The target is a eukaryotic phosphoglycolate phosphatase.

Target sequence: MPNQLVGIVFDMDGTLTRPNLDFKAMYQRCGVCTSKDLILEIEAMPAEERRRAWEIVDEMEEHAAQTAELMDGVVPLAQFLSSKSIPMALITRNSKASIATFHERLWRPNNLPELKPALCRAFKPTKPAPDALLHIAEQWGAPPHHLLMVGDSPSNDVVSGRRAGAMTALVDTGRRHFESVGGKTNLVGESQPDFHVCQPDELISLLQTHFHI

Starting minibinder sequence: MERFYFGMTVEDAIEWAENFIKQFEEQVREYEKRKDKGKSAKNAKRWLESSKLFKRLMERRLKREKEEQ

Computed backbone of the complex, before any changes:
């Protein structure tokens, strides 16, 4: 049973930041049906349409990044991890520019160490593939099972972490993945997290109980 | 020779991975001997595979470092 934590890897949107990107409007403005994968549809467009669609996406992501707020409990969790000298990294399907804005507006003013490595959507293949986590494991020289993947998406973040062989934590602020009574996780298989919390700072006590930190 | 965050070389990381493989192989064998298919038995297999993957990653990195010399 692994009880050493070498580092922690965060998702950004919906995990570190409150959701504030209007995906429905983004689909509409790009002319893509909401039943389809936005990125795949944009990449299949003729060159001029593809360019304009990416400009719309970039504009909307920039606005979201400029107006984003940190999720409650993120600062206490990050301060705790920093006090223990635990490295923190980032994996996001968002843009490189959004990561830069996040650090400048939300992270650095809280005197938190830069999230690095920080891997944006240019890193392929994206979640739920395990590849970004394995890349970070290689850079840190750490077994994947000594890493913790923290995210808000069972199908993307938890699956990505389990496929990499990492420990996994689901931040479920809406309590969407608990049984109606009793507080047990209702997720199974690859989507089943090792830790399930409603707010990031709830992880502090769980990490101290489970790991030698 | 380059060192990781906690002072290990690539060669040290490979040895570390080999120790994990040995540890988890023993656990998997013990669980299989008892025919235990519970959560701990499944996790031992999960950690064994993770340790083998880590070893492969570090071996590839070592090969790259030697080729750059």
């Amino acid at each position: 049973m692994p009880n050493q934590l070498v580092g922690i890897v965060f998702d950004m949107d919906g995990t570190l930041t409150r959701p504030n990107l209007d995906f429905k409007a983004m689909y509409q403005r790009c002319g893509v049906c909401t039943s389809k994968d936005l990125i795949l549809e944009i990449e299949a467009m003729p060159a001029e349409e593809r360019r304009r669609a990416w400009e719309i996406v970039d504009e909307m992501e920039e606005h979201a990044a400029q107006t984003a707020e940190l999720m409650d409990g993120v600062v206490p969790l990050a301060q705790f991890l920093s006090s223990k000298s635990i490295p923190m990294a980032l994996i996001t399907r968002n843009s490189k520019a959004s990561i830069a804005t996040f650090h400048e507006r939300l992270w650095r003013p809280n005197n938190l160490p830069e999230l690095k490595p920080a891997l944006c959507r240019a890193f392929k293949p994206t979640k739920p593939a395990p590849d970004a986590l394995l890349h970070i494991a290689e850079q840190w020289g750490a077994p994947p099972h000594h890493l913790l993947m923290v995210g808000d998406s069972p199908s993307n973040d938890v699956v990505s972490g389990r496929r990499a062989g990492a420990m996994t934590a689901l931040v479920d602020t809406g309590r969407r993945h608990f049984e109606s009574v009793g507080g047990k996780t209702n997720l199974v298989g690859e989507s089943q997290p090792d830790f399930h919390v409603c707010q990031p700072d709830e992880l502090i006590s769980l990490l101290q109980t489970h790991f030698h930190i | 020779m380059e060192r990781f965050y906690f002072g290990m070389t690539v060669e040290d990381a490979i040895e570390w991975a080999e120790n994990f493989i040995k540890q988890f192989e023993e656990q998997v064998r013990e669980y299989e001997k008892r025919k235990d298919k519970g959560k701990s038995a499944k996790n031992a297999k999960r950690w064994l595979e993770s340790s083998k993957l880590f070893k492969r990653l570090m071996e590839r990195r070592l090969k790259r470092e030697k080729e750059e010399q």

All structures and binding outcomes here are computed predictions, not measurements.

Affinity annotation (p.Phe4Tyr, p.Phe54Leu): predicted decline from the starting design, which remains the current lead. Binder loop residue Phe4 has no stable contact, whereas Phe54, in helix 2, lies against target Gly141, Ala142, Pro143 and Pro144. The variant cannot be placed reliably, perhaps because leucine covers this backbone-rich patch less well than a flat ring.

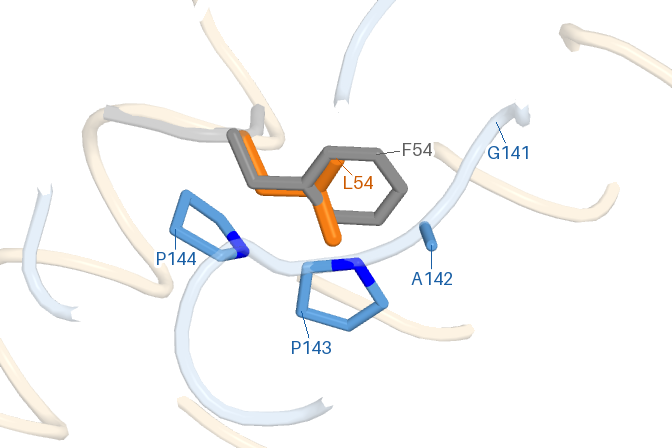
p.Phe54Leu on the earlier pose near target Gly141 to Pro144, with the old side chain gray, the new one orange and target residues blue. The close-ups each come from a single predicted structure, whose polar contacts are dashed; the description keeps to bonds found in a majority of the models.

If the binder is edited by p.Tyr5Phe and p.Gln27Phe, it is expected to bind less strongly. Loop residue Tyr5 has no persistent contact, and Gln27 in helix 1 only grazes target Met1. The variant's placement is uncertain, and these sparse contacts do not explain the decline.

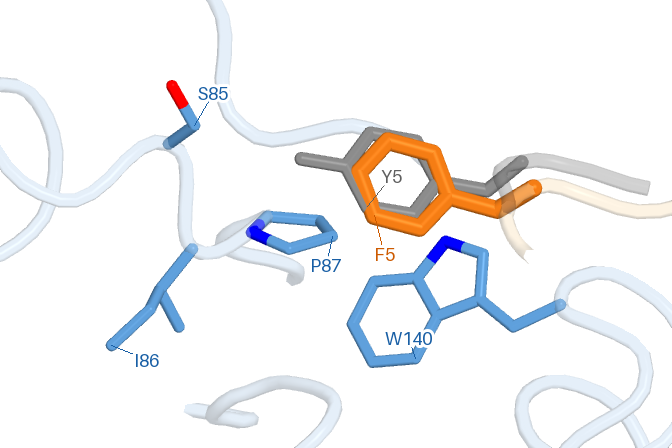
p.Tyr5Phe with target Ser85, Ile86, Pro87 and Trp140.

With p.Leu53Lys and p.Phe54Leu, the binder likely ranks below the current lead in affinity. Leu53 in helix 2 rests on target Leu134, a nonpolar pairing that a charged lysine may suit poorly. The Phe54 ring is also removed, and no dependable pose emerges.

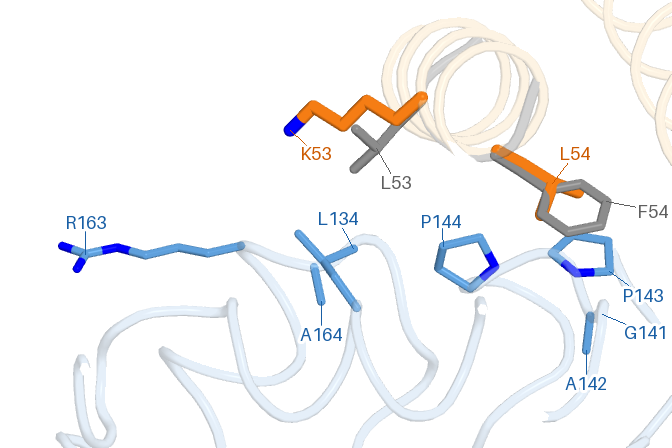
p.Leu53Lys and p.Phe54Leu on the earlier pose, near target Leu134 and Gly141 to Pro144.

On trying p.Arg46Ile and p.Trp47Gln, both in helix 2, modelled binding drops. Despite lying against the like-charged target Arg162, Arg46 forms a salt bridge with target Asp194 and a hydrogen bond to the Ala166 backbone. Trp47 covers target Pro2, His145 and Met167. Isoleucine cannot make those polar bonds and glutamine offers less nonpolar surface, so either could account for the unresolved pose.

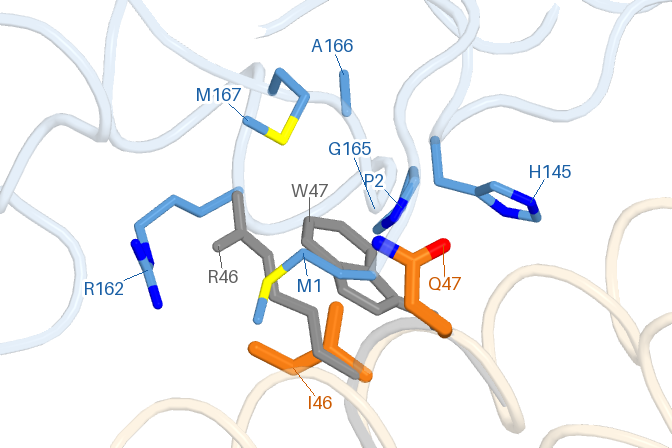
p.Arg46Ile and p.Trp47Gln on the earlier pose, near target His145, Arg162, Ala166 and Met167.

Affinity annotation (p.Ala13Asn, p.Phe20Leu): large predicted improvement over the current lead. In helix 1, Ala13 has no stable contact, but the Asn13 amide hydrogen-bonds to the backbone of target Gly141. Leu20 keeps the contact of Phe20 with target Pro143 and gives up His145 and His146, while binder Phe54 loses target Pro144. The new bond or an easier fit could be responsible, and both substitutions are carried forward.

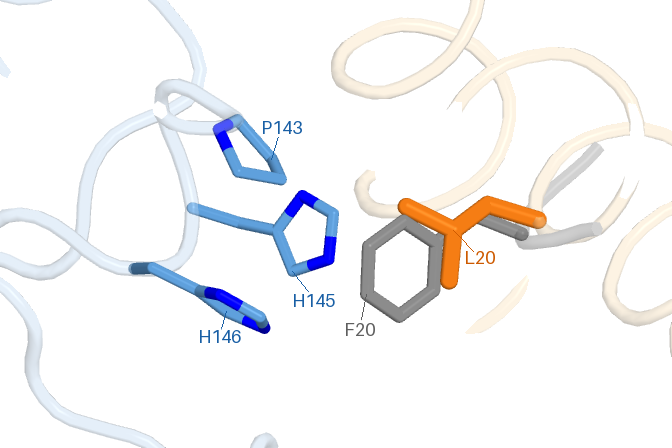
p.Phe20Leu with target Pro143, His145 and His146.

If the binder is edited by p.Met58Ala and p.Arg60His, it is predicted to bind far less strongly. In helix 2 of the current lead, Met58 contacts target Glu138 and Gly141, and Arg60 forms a salt bridge with that glutamate. The variant has no reliable pose, plausibly because both replacements are shorter and histidine is mostly uncharged.

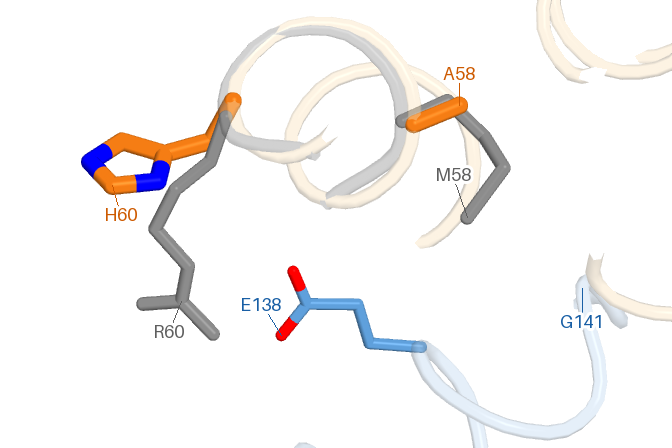
p.Met58Ala and p.Arg60His on the earlier pose, near target Glu138 and Gly141.

With p.Tyr5Pro and p.Trp47Lys, predicted affinity falls below that of the current lead. Tyr5 now rests on target Val6, whereas Pro5 only brushes target Trp140. Lys47 retains target His145 and hydrogen-bonds to Asn3, but loses Pro2 and Met167. Binder Arg46 also stops packing against target Arg162, and binder Ser50 releases target Gly165. The added bond apparently fails to offset these losses.

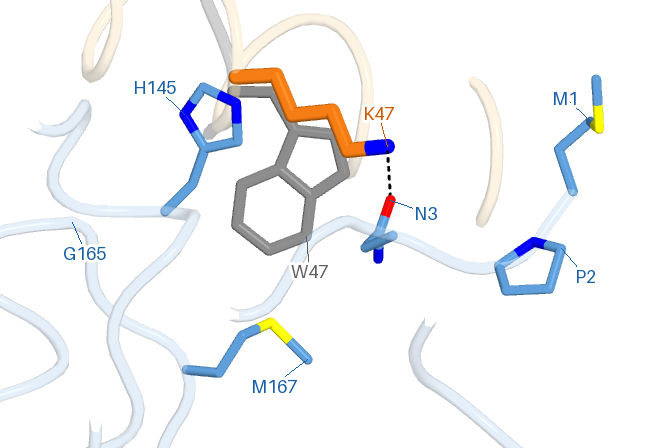
p.Trp47Lys with target Pro2, Asn3, His145 and Met167.

On trying p.Tyr5His and p.Leu53Lys, modelled binding drops sharply. Tyr5 contacts target Val6, and Leu53 lightly touches target Leu134, Pro144 and Ala164. More polar side chains may suit these nonpolar neighbours poorly, though the pose is too uncertain to tell.

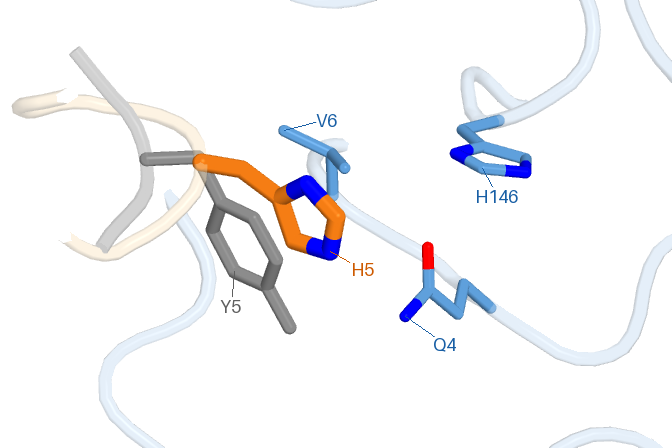
p.Tyr5His with target Gln4, Val6 and His146.

Affinity annotation (p.Leu20Met, p.Arg61Glu): large predicted decline from the current lead. Leu20 sits on target Pro143, while Arg61 in helix 2 lies along target Glu138 and hydrogen-bonds to its backbone. No trustworthy pose results. Repulsion between the glutamates is a plausible cause, but the more flexible methionine may contribute.

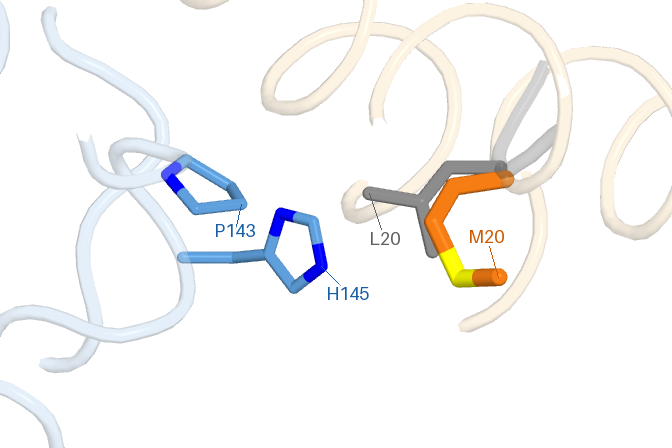
p.Leu20Met on the earlier pose, near target Pro143 and His145.

If the binder is edited by p.Asn13Ala and p.Leu57Val, it is expected to bind much less strongly. Alanine lacks the amide that bonds to target Gly141, and valine has less reach than Leu57, which contacts target Leu134 and Glu138 from helix 2. Either loss could explain why the variant finds no convincing placement.

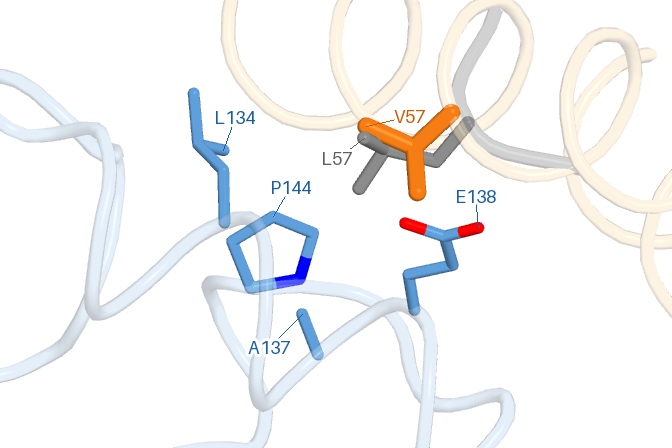
p.Leu57Val with target Leu134, Ala137, Glu138 and Pro144.

With p.Phe4Ile and p.Phe6Val, the binder likely ranks far below the current lead in affinity. In the lead's loop, Phe4 lies across target Gln139, Trp140 and Gly141, while Phe6 skims target Gln4. The variant's pose is unresolved, and the smaller, branched side chains may cover too little surface.

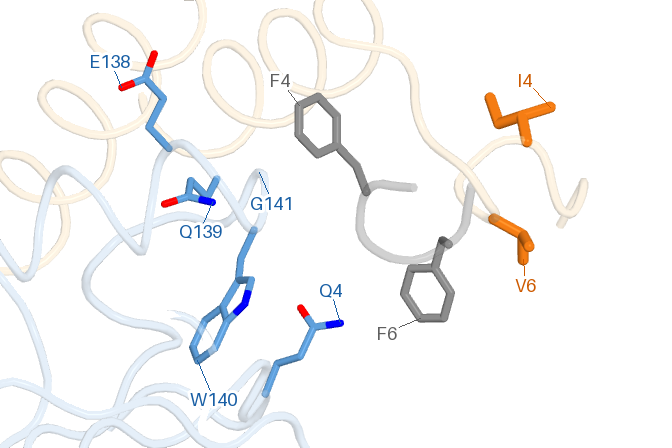
p.Phe4Ile and p.Phe6Val on the earlier pose, near target Gln4 and Glu138 to Gly141.

On trying p.Phe54Met and p.Leu57Ile, modelled binding drops steeply. Phe54 covers target Gly141 to Pro143, and Leu57 meets target Leu134 and Glu138. Both replacements remain hydrophobic, yet no reliable pose is found, suggesting that shape matters at one or both positions.

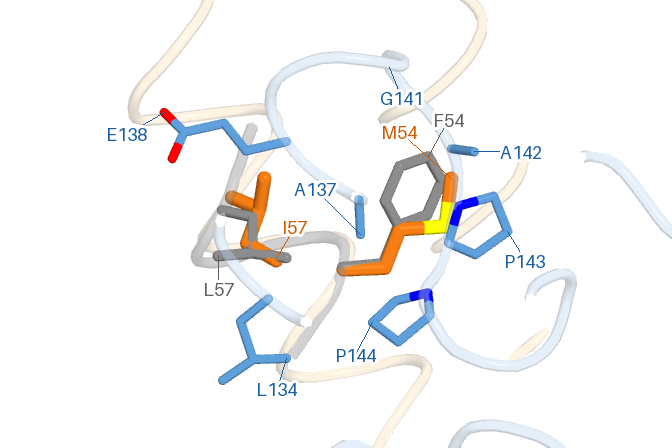
p.Phe54Met and p.Leu57Ile with target Leu134, Glu138 and Gly141 to Pro144.

Affinity annotation (p.Phe24Tyr, p.Trp47Phe): predicted improvement over the current lead. Phe24 in helix 1 only grazes target His145, whereas Tyr24, with its added hydroxyl, hydrogen-bonds to it. Phe47 loses target Pro2 but keeps His145 and Met167. Binder Tyr5 gains a backbone hydrogen bond to target Ser85, and binder Ser50 loses its bond to target Gly165. Adding a polar bond while preserving aromatic packing may explain the gain, and both substitutions are kept.

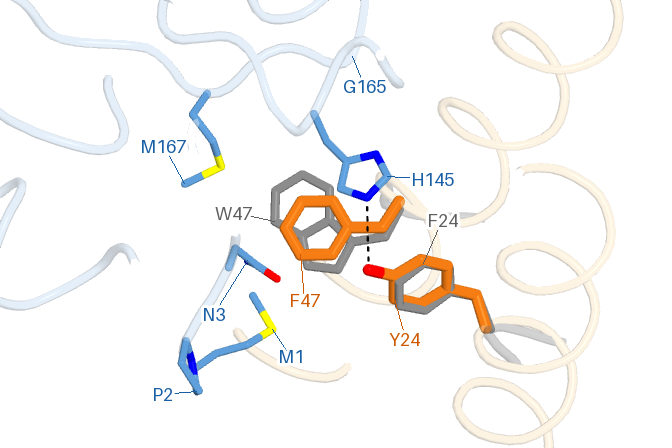
p.Phe24Tyr and p.Trp47Phe with target Pro2, His145 and Met167.

If the binder is edited by p.Tyr5Phe and p.Ser50Phe, it is predicted to bind far less strongly. Tyr5 bonds to target Ser85 and contacts Pro87. Ser50 in helix 2 nestles against target Pro144 and His145, hydrogen-bonding to the histidine's side chain and backbone. The variant adopts a different pose, with Phe5 on target Asp13 and Phe50 on target Phe23. Both hydroxyls are gone, and a ring probably cannot fit the serine's space.

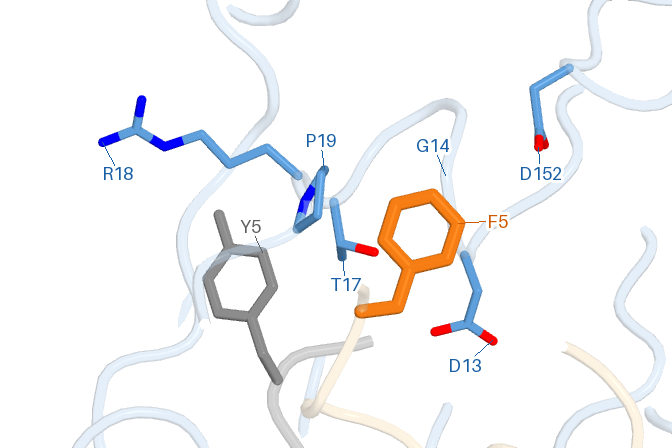
p.Tyr5Phe with the old binder laid onto the new pose, near target Asp13, Gly14 and Thr17 to Pro19.

With p.Leu53His and p.Phe54Leu, predicted affinity falls far below that of the current lead. Leu53 lightly touches target Leu134, Pro144 and Ala164, and Phe54 covers target Gly141 to Pro143. The variant cannot be placed with confidence, consistent with a preference for a nonpolar residue at 53, a ring at 54, or both.

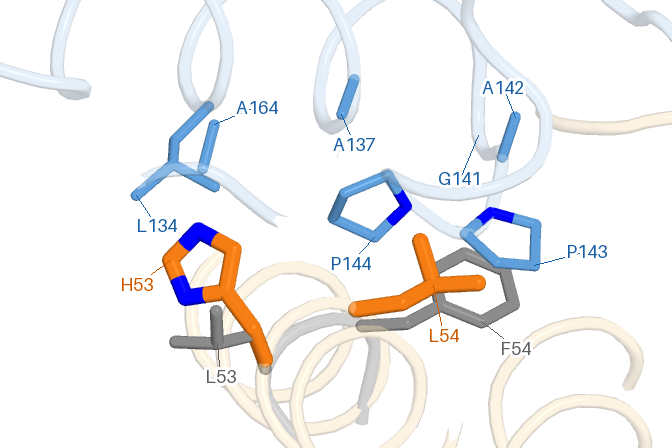
p.Leu53His and p.Phe54Leu on the earlier pose, near target Leu134, Gly141 to Pro144 and Ala164.

On trying p.Trp16Phe, p.Asn43Leu and p.Leu57Ile, modelled binding rises. Phe16 in helix 1 preserves the tryptophan's contacts with target Pro143 and His146, and Ile57 stays on target Glu138. In helix 2, Leu43 brushes target Met167, where Asn43 makes no lasting contact. Binder Phe47 gains target Asn3, while binder Tyr5 loses its bond to target Ser85 and binder Met58 leaves target Gly141. These small changes do not clearly explain the gain, but all three substitutions are carried forward. Since Ile57 is tolerated here, Met54 becomes the likelier cause of their earlier joint decline.

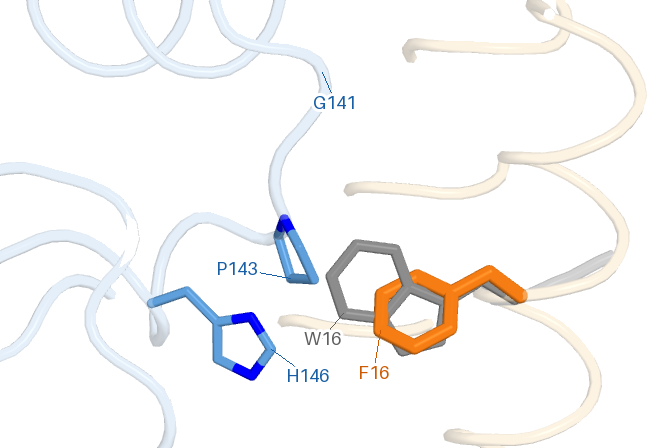
p.Trp16Phe with target Gly141, Pro143 and His146.

Affinity annotation (p.Leu53Thr, p.Arg61Thr): large predicted decline from the current lead. Leu53 and Arg61 rest on target Leu134 and Glu138, respectively. The pose shifts and neither threonine holds a contact, perhaps because both are too short to reach this target helix.

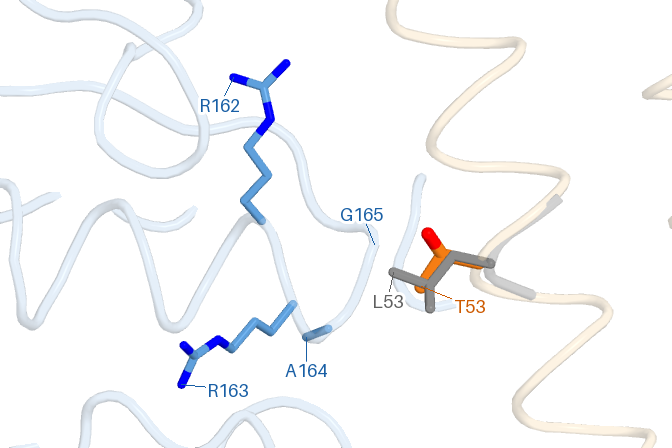
p.Leu53Thr with the old binder laid onto the new pose, near target Arg162 to Gly165.

If the binder is edited by p.Glu15Lys, p.Arg56Glu and p.Glu65Leu, it is expected to bind much less strongly. The pose shifts, although none of these helical positions contacts the target stably before or after. Contacts do not explain this result; altered charge balance or helix stability might.

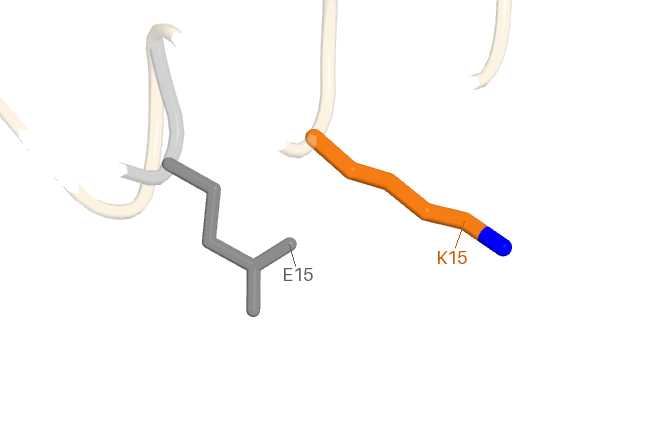
p.Glu15Lys with the old binder laid onto the new pose and no target residue close enough to draw.

The best design overall carries p.Ala13Asn, p.Trp16Phe, p.Phe20Leu, p.Phe24Tyr, p.Asn43Leu, p.Trp47Phe and p.Leu57Ile. It is predicted to bind far better than the starting design, with a confidently modelled interface.

Final sequence: MERFYFGMTVEDNIEFAENLIKQYEEQVREYEKRKDKGKSAKLAKRFLESSKLFKRIMERRLKREKEEQ

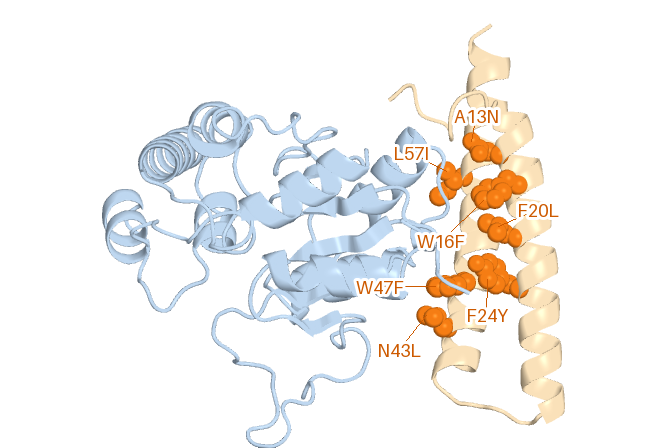
The final complex, with the target pale blue, the binder pale orange and side chains that differ from the start as orange spheres.

Because substitutions were always combined, individual preferences remain inferences. The predictions favor nonpolar cover of the target's Gly141 to His146 segment, supplied by binder Phe16, Leu20 and Phe54. Binder loop aromatics extend it, with Phe4 on target Trp140 and Gly141, and Tyr5 on target Val6 and Ala142 while bonding to His146. Target His145 suits hydroxyl partners, a small Ser50 and a longer Tyr24, plus an aromatic at binder position 47 that also reaches target Met167. Binder Asn13 accompanies the large predicted gain, although its bond to target Gly141 is not evident in the final interface.

At the edges, the predictions favor binder Leu53 against target Leu134 and binder Arg46 paired with target Asp194. Target Glu138 is best flanked by binder Ile57, Met58 and Arg61, with a salt bridge from Arg64. They disfavor combinations that remove the ring at binder position 4, 47 or 54, replace Tyr5, make position 53 polar, enlarge position 50, or put short or acidic side chains opposite target Glu138. Even charge changes away from the interface cannot be assumed harmless.